Mutating a minibinder against a fungal hypersensitive response-inducing protein

The target was a hypersensitive response-inducing protein from Sordariomyceta, possibly a single domain of it.

Target sequence: MQFSTAIVVLASAMSASAETLFSVSDFTAACIPHSSQCSYNFKVLQPGTGETTGVTCSAQKTSDGTLPAVTDGTCTDSARTWTISKPAAGGLTLTVSQQVSAASSQSGSYTIPASDLTTSQTGASVQQSYTGPTAFDLSD

Starting binder sequence: QTFYELLRRRLRRNRNSRFTREQIRRIYRRAEMTEQSRWLFWILLRQIRRNGGTISAAELEQALRRYGFDQ

In silico complex, binder last:
Amino acid sequence: MQFSTAIVVLASAMSASAETLFSVSDFTAACIPHSSQCSYNFKVLQPGTGETTGVTCSAQKTSDGTLPAVTDGTCTDSARTWTISKPAAGGLTLTVSQQVSAASSQSGSYTIPASDLTTSQTGASVQQSYTGPTAFDLSD
Amino acid sequence: QTFYELLRRRLRRNRNSRFTREQIRRIYRRAEMTEQSRWLFWILLRQIRRNGGTISAAELEQALRRYGFDQ
């Protein structure tokens, strides 16, 4: 019955086109207590190409104590751009894109589950932060 | 020169060849390390892996067209 196990492995191969395009590290996201500001900070690199340092990506946005969507994310000294979207089911989807040529780009994504978002109270201030792993891969 | 330009030069000389991963990597090592060069290299390594270790000149040209490098 080893082929039943192999069939399960073949069903997992359904995601064979979902390859890691970027590796994220040092990911932080938090809304600041007693402030209207929330921030995102992370590094992103493309694995397997000789890139070792990656690029720093960040944004600070005005919000209501919850981590906001980002539509205009940029990275220092890089053509990479990023967005944060807020799925209806909760959580946050980080997408990093890079132009491959004048006419095409590549994107990788990861959906942060709602369980990795924690709401805290500091006095009268209620604010959301990310409490999950600081490193994860972005896939197409 | 960019990786794209070096690949185009190799293709002019080797229109009926297959290229191994090592041959493609050797071309890449001579290229300017731009973000575009890294992406093209990543795309080609993926194609080579899916092909079982090589890529033909025709497949390489198809990849360049598919991703808009030949505009």

All structures and binding outcomes here were predicted by computation, and none was measured in an experiment.

The first design made F41H in the binder's third helix and was predicted to bind worse than the starting baseline. Phe41 had packed against Thr49 in a target loop. The smaller, more polar histidine may have covered that threonine less well, though the variant had no reliable pose to confirm this.

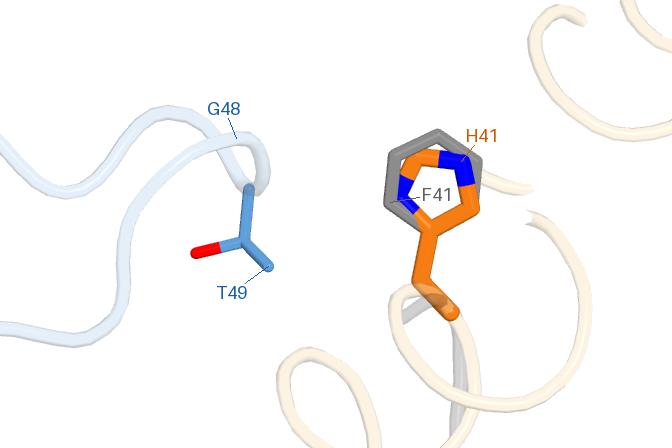
F41H overlaid on the earlier pose near target Gly48 and Thr49, with the old side chain gray, the new one orange and target residues blue. Here and below, any dashes link polar atoms that lie close in one sampled model; the description keeps to bonds found in a majority of the models.

R46E and R50I, both in helix 3, were strongly disfavored by the calculation. Binder Arg46 had packed on target Glu19 and formed a salt bridge with target Asp140, while binder Arg50 had paired with Glu19. No dependable pose emerged, but losing both positive charges and bringing a negative one to this acidic patch was a plausible cause.

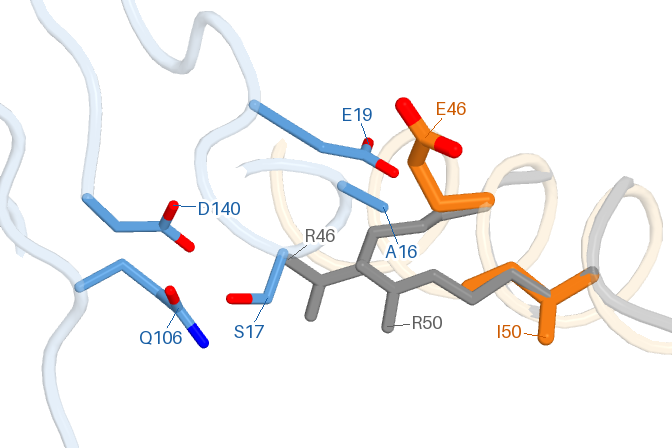
R46E and R50I overlaid on the earlier pose near target Glu19 and Asp140.

With W39Q in helix 3 and Y67Q in helix 4, the binder was predicted to bind much worse. Its Trp39 had lain against target Leu21, Phe22, Gln46, Gln98, Val100 and Gln106, hydrogen bonding to Gln98. Its Tyr67 had packed on target Val100, with backbone hydrogen bonds to Ser101 and Ser104. The variant could not be placed confidently, and neither mutation could be blamed individually.

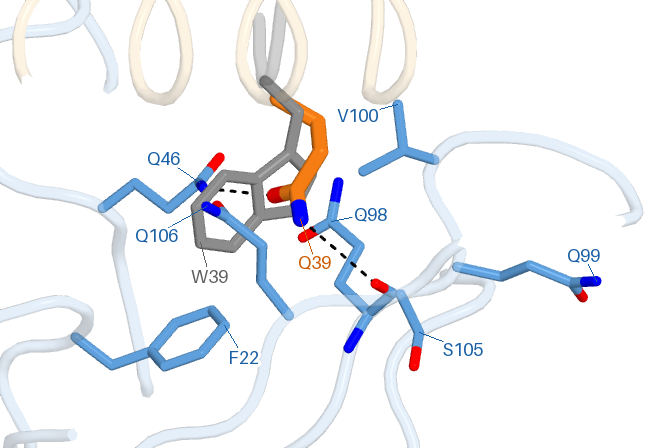
W39Q near target Phe22, Gln46, Gln98, Val100 and Gln106.

The calculation disfavored the next design, which combined Q36T and I43Q in helix 3 with G68L in the binder's last loop. Binder Gln36 and Ile43 had only grazed the target around Val100, and the backbone of binder Gly68 had hydrogen bonded to target Ser101. Leucine might have hindered a bend that glycine allowed, but the uncertain pose left the cause open.

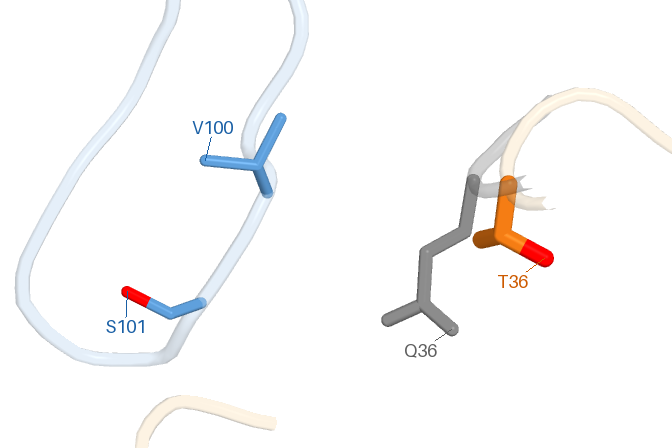
Q36T near target Val100 and Ser101.

L64F in helix 4 and F69L in the last loop were predicted to improve binding and became the baseline. Neither residue at position 64 made steady contact with the target. Binder Phe69 had packed on target Val100 and Ser101, which leucine only brushed. Elsewhere, binder Glu35 gained packing on target Arg80, and binder Trp39 lost it on target Leu21, Phe22 and Gln46. These shifts did not readily explain the gain.

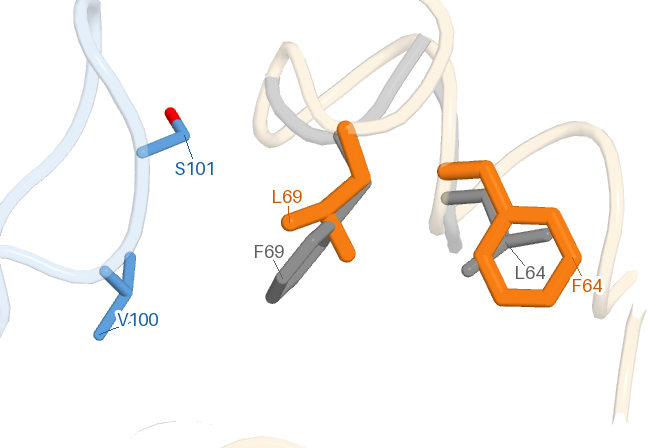
F69L and L64F, with target Val100 and Ser101.

Next came E35T, R38K and R49K, all in helix 3, and predicted binding fell sharply. Binder Glu35 had formed a salt bridge with target Arg80 and hydrogen bonds with Ser78, Ala79 and Gln98. Binder Arg38 had packed on target Thr49 and Glu51, and binder Arg49 had paired with target Glu19. The lysines preserved charge while threonine did not, making position 35 a suspect, although no trustworthy pose was found.

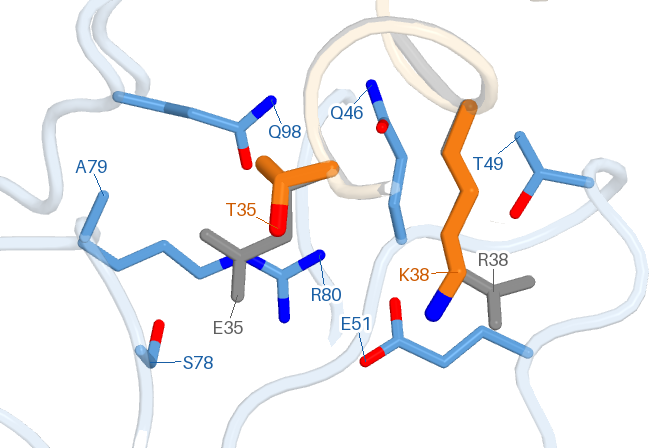
E35T and R38K overlaid on the earlier pose near target Thr49, Glu51, Ser78 and Arg80.

R21E in helix 2, with Q36M and L45R in helix 3, was strongly favored and became the new baseline. Binder position 21 made no lasting target contact before or after. Binder Met36 packed on target Val100, replacing glutamine's hydrogen bond to that residue's backbone. Binder Arg45 packed on target Gly48 and hydrogen bonded to its backbone, where leucine had hardly reached. Binder Tyr67 lost its bond to target Ser104.

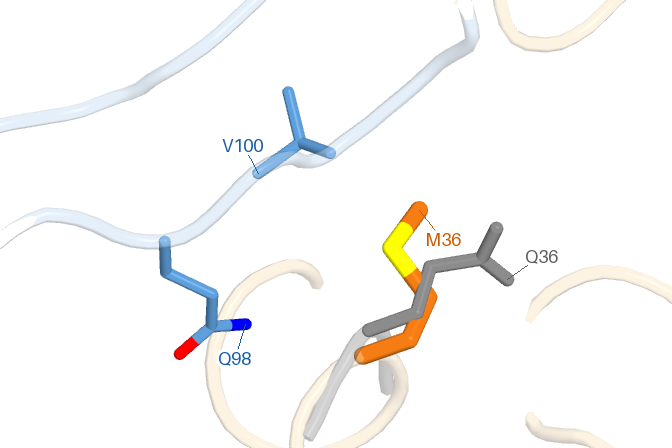
Q36M near target Gln98 and Val100.

M36Q, a single reversion, was predicted to bind much worse. Binder Gln36 recovered the hydrogen bond to target Val100 but gave up methionine's packing. This isolated a contribution from Met36 and suggested that covering the nonpolar valine was worth more than bonding to its backbone.

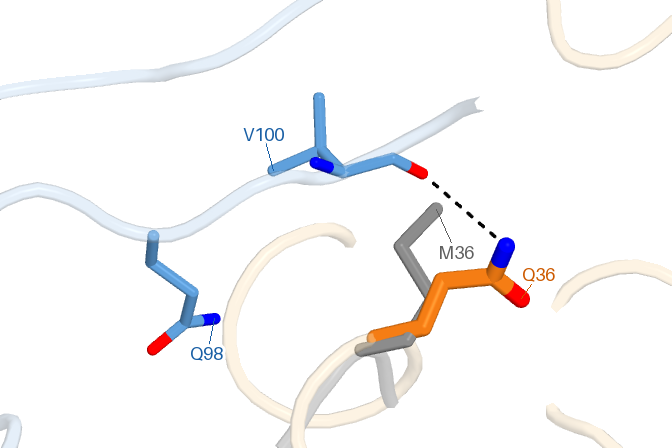
M36Q near target Gln98 and Val100.

The calculation heavily disfavored R45E. Arginine can donate a hydrogen bond to a backbone carbonyl, whereas charged glutamate cannot, and binder Glu45 scarcely met target Gly48. Binder Trp39, Phe41 and Trp42 also lost contacts with target Gln46, Thr49 and Thr20, respectively, so the mutation seemed to loosen the surrounding interface.

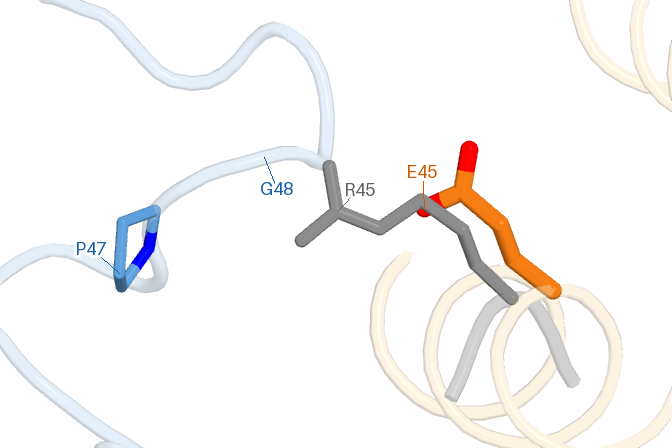
R45E near target Pro47 and Gly48.

For R38V, the prediction was much worse binding. Binder Val38 packed on target Gln46 and Thr49 but lost arginine's contact with Glu51. A short, neutral side chain probably could neither reach nor complement that acidic residue.

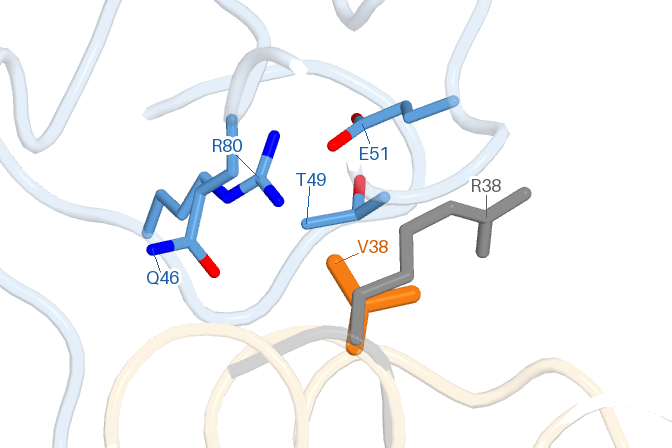
R38V near target Gln46, Thr49, Glu51 and Arg80.

Y67M was strongly disfavored. The backbone of binder Tyr67 had hydrogen bonded to target Ser101, and the variant had no reliable pose. Methionine has the same backbone atoms, so the contacts did not explain the loss. The aromatic ring may have helped hold this end of helix 4 in place.

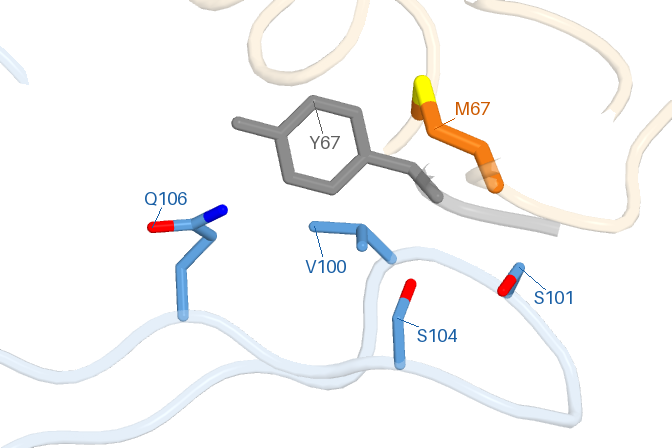
Y67M near target Val100, Ser101, Ser104 and Gln106.

Reverting the last loop with L69F gave a design predicted to bind far worse. Binder Phe69 packed on target Val100, and binder Trp39 regained target Leu21 and Phe22. However, binder Glu35 traded packing on target Arg80 for Gln98, and binder Trp39 and Trp42 lost contacts with target Gln46 and Thr20. Leucine was therefore preferred despite its lighter touch, perhaps because the larger ring shifted how the binder sat.

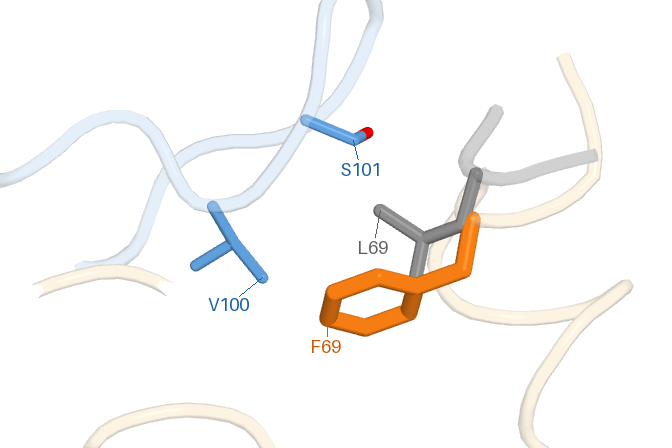
L69F near target Val100 and Ser101.

E35D was strongly disfavored by the calculation. Binder Asp35 kept the salt bridge to target Arg80 and the hydrogen bonds to Ser78 and Gln98, but lost the bond to Ala79's backbone and the packing on Ser78 and Arg80. A new hydrogen bond from binder Trp39 to target Gln106 did not compensate. Glutamate's extra carbon apparently mattered, even with the charge unchanged.

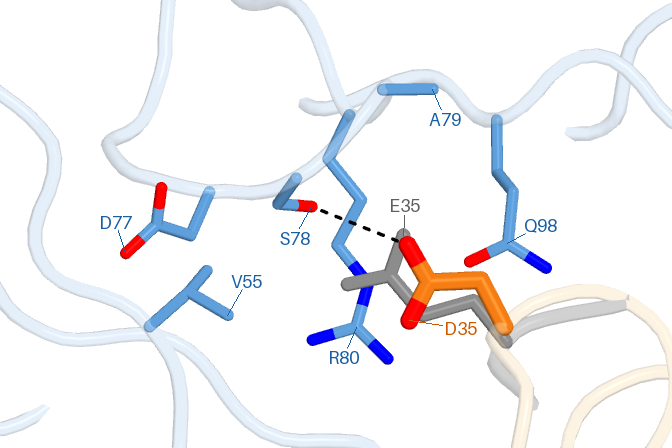
E35D near target Ser78, Ala79, Arg80 and Gln98.

A design carrying E35V, M36F and F41Y was predicted to bind much worse and could not be placed with confidence. Valine could not reproduce binder Glu35's polar bonds around target Arg80. The other mutations altered side chains that had packed on target Val100 and Thr49, so the loss could not be assigned to one position.

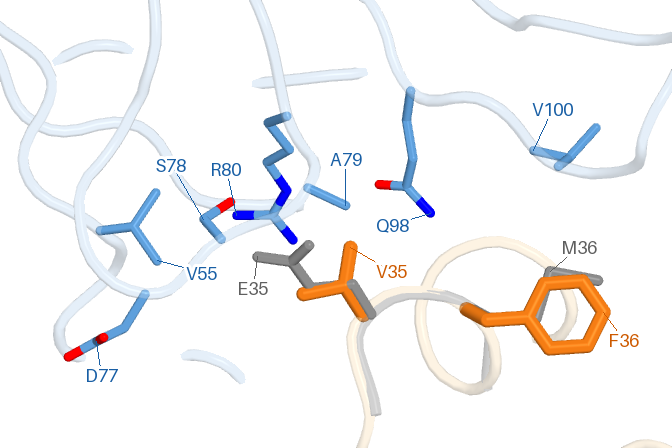
E35V and M36F overlaid on the earlier pose near target Ser78, Arg80, Gln98 and Val100.

Y28Q in helix 2, paired with E35F, was heavily disfavored. Binder Tyr28 had packed on target Thr49 and hydrogen bonded to its backbone. Glutamine probably lacked that reach, and phenylalanine offered no charge to target Arg80. With no dependable pose, either or both could have been responsible.

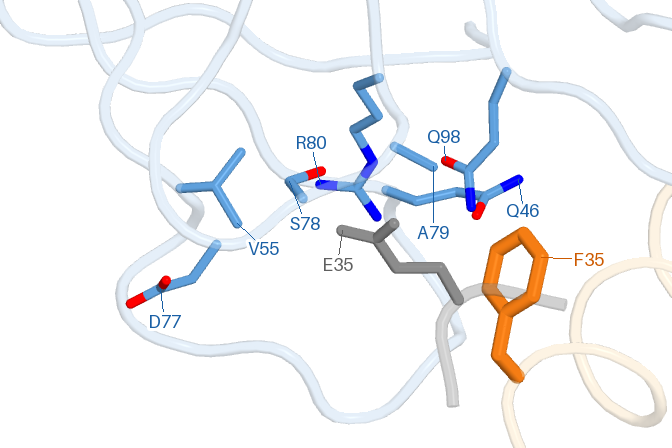
E35F near target Ser78, Ala79, Arg80 and Gln98.

W39A was predicted to bind better and was carried forward as the baseline. Binder Trp39 had packed on target Val100 and Gln106, with a backbone hydrogen bond involving Gln46, whereas Ala39 packed on Gln98 and Val100. Binder Met36 now also packed on target Gln99 and Ser101. Removing bulk may have let helix 3 settle closer, even though binder Glu35 lost its bond to target Gln98 and binder Arg38 approached the like-charged target Arg80. The earlier loss with W39Q could thus have come from its partner mutation, Y67Q.

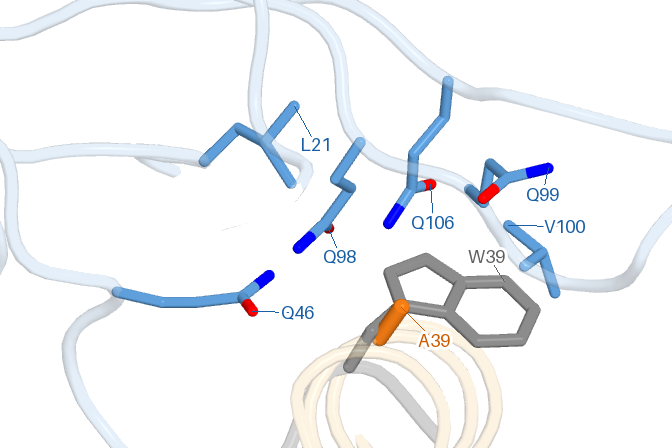
W39A near target Leu21, Gln46, Gln98, Val100 and Gln106.

The calculation disfavored E35A combined with L69I. Binder Ala35 lost the contacts with target Ser78, Ala79 and Arg80 and only skimmed Gln98, while binder position 69 moved its packing from target Ser101 to Val100. Binder Arg38 drew away from target Arg80 but lost its hydrogen bond to Thr49 and its packing on Glu51. The missing glutamate was a likely contributor, though the mutations were not separated.

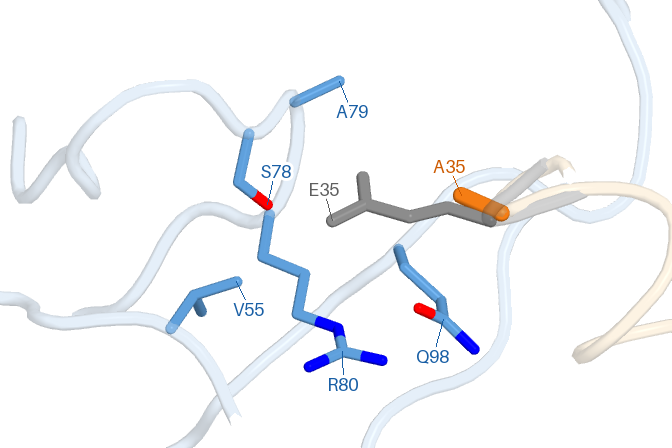
E35A near target Ser78, Ala79, Arg80 and Gln98.

The best design overall carried R21E, Q36M, W39A, L45R, L64F and F69L. It had a confidently modelled interface and was predicted to bind far better than the start.

Final binder sequence: QTFYELLRRRLRRNRNSRFTEEQIRRIYRRAEMTEMSRALFWILRRQIRRNGGTISAAELEQAFRRYGLDQ

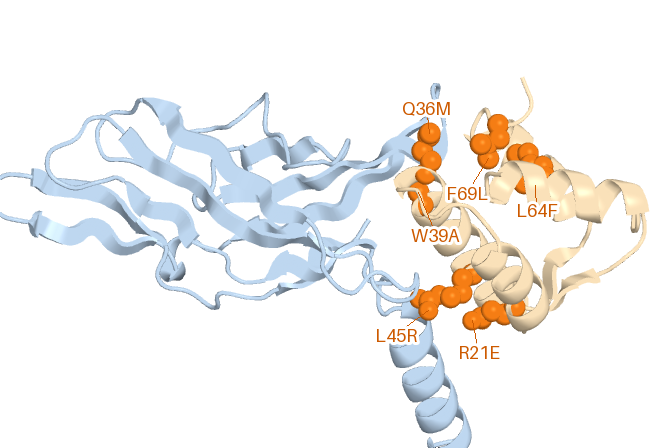
The final complex, with the target pale blue, the binder pale orange and the mutated side chains as orange spheres.

Against this target, the predictions favored an interface carried mainly by helix 3. At binder position 35 they favored glutamate, long enough to engage target Ser78, Ala79 and Arg80. Around target Val100 and Ser101 they favored nonpolar side chains of modest bulk, namely Met36, Ala39 and Leu69, together with the aromatic Tyr67. Along the target loop from Gly48 to Glu51 they favored binder Phe41, Arg38 and Arg45, although Arg45 was not a steady contact in the final model. Binder Tyr28 on target Thr49, Trp42 near target Thr20 and Leu21, Ile43 on target Val100, and Arg46 by target Glu19 and Asp140 completed the interface but were never mutated alone.

The predictions argued against shortening binder Glu35 or Arg38, placing glutamine at position 36 or large rings at 39 and 69, and putting acidic residues at 45 or, less certainly, 46.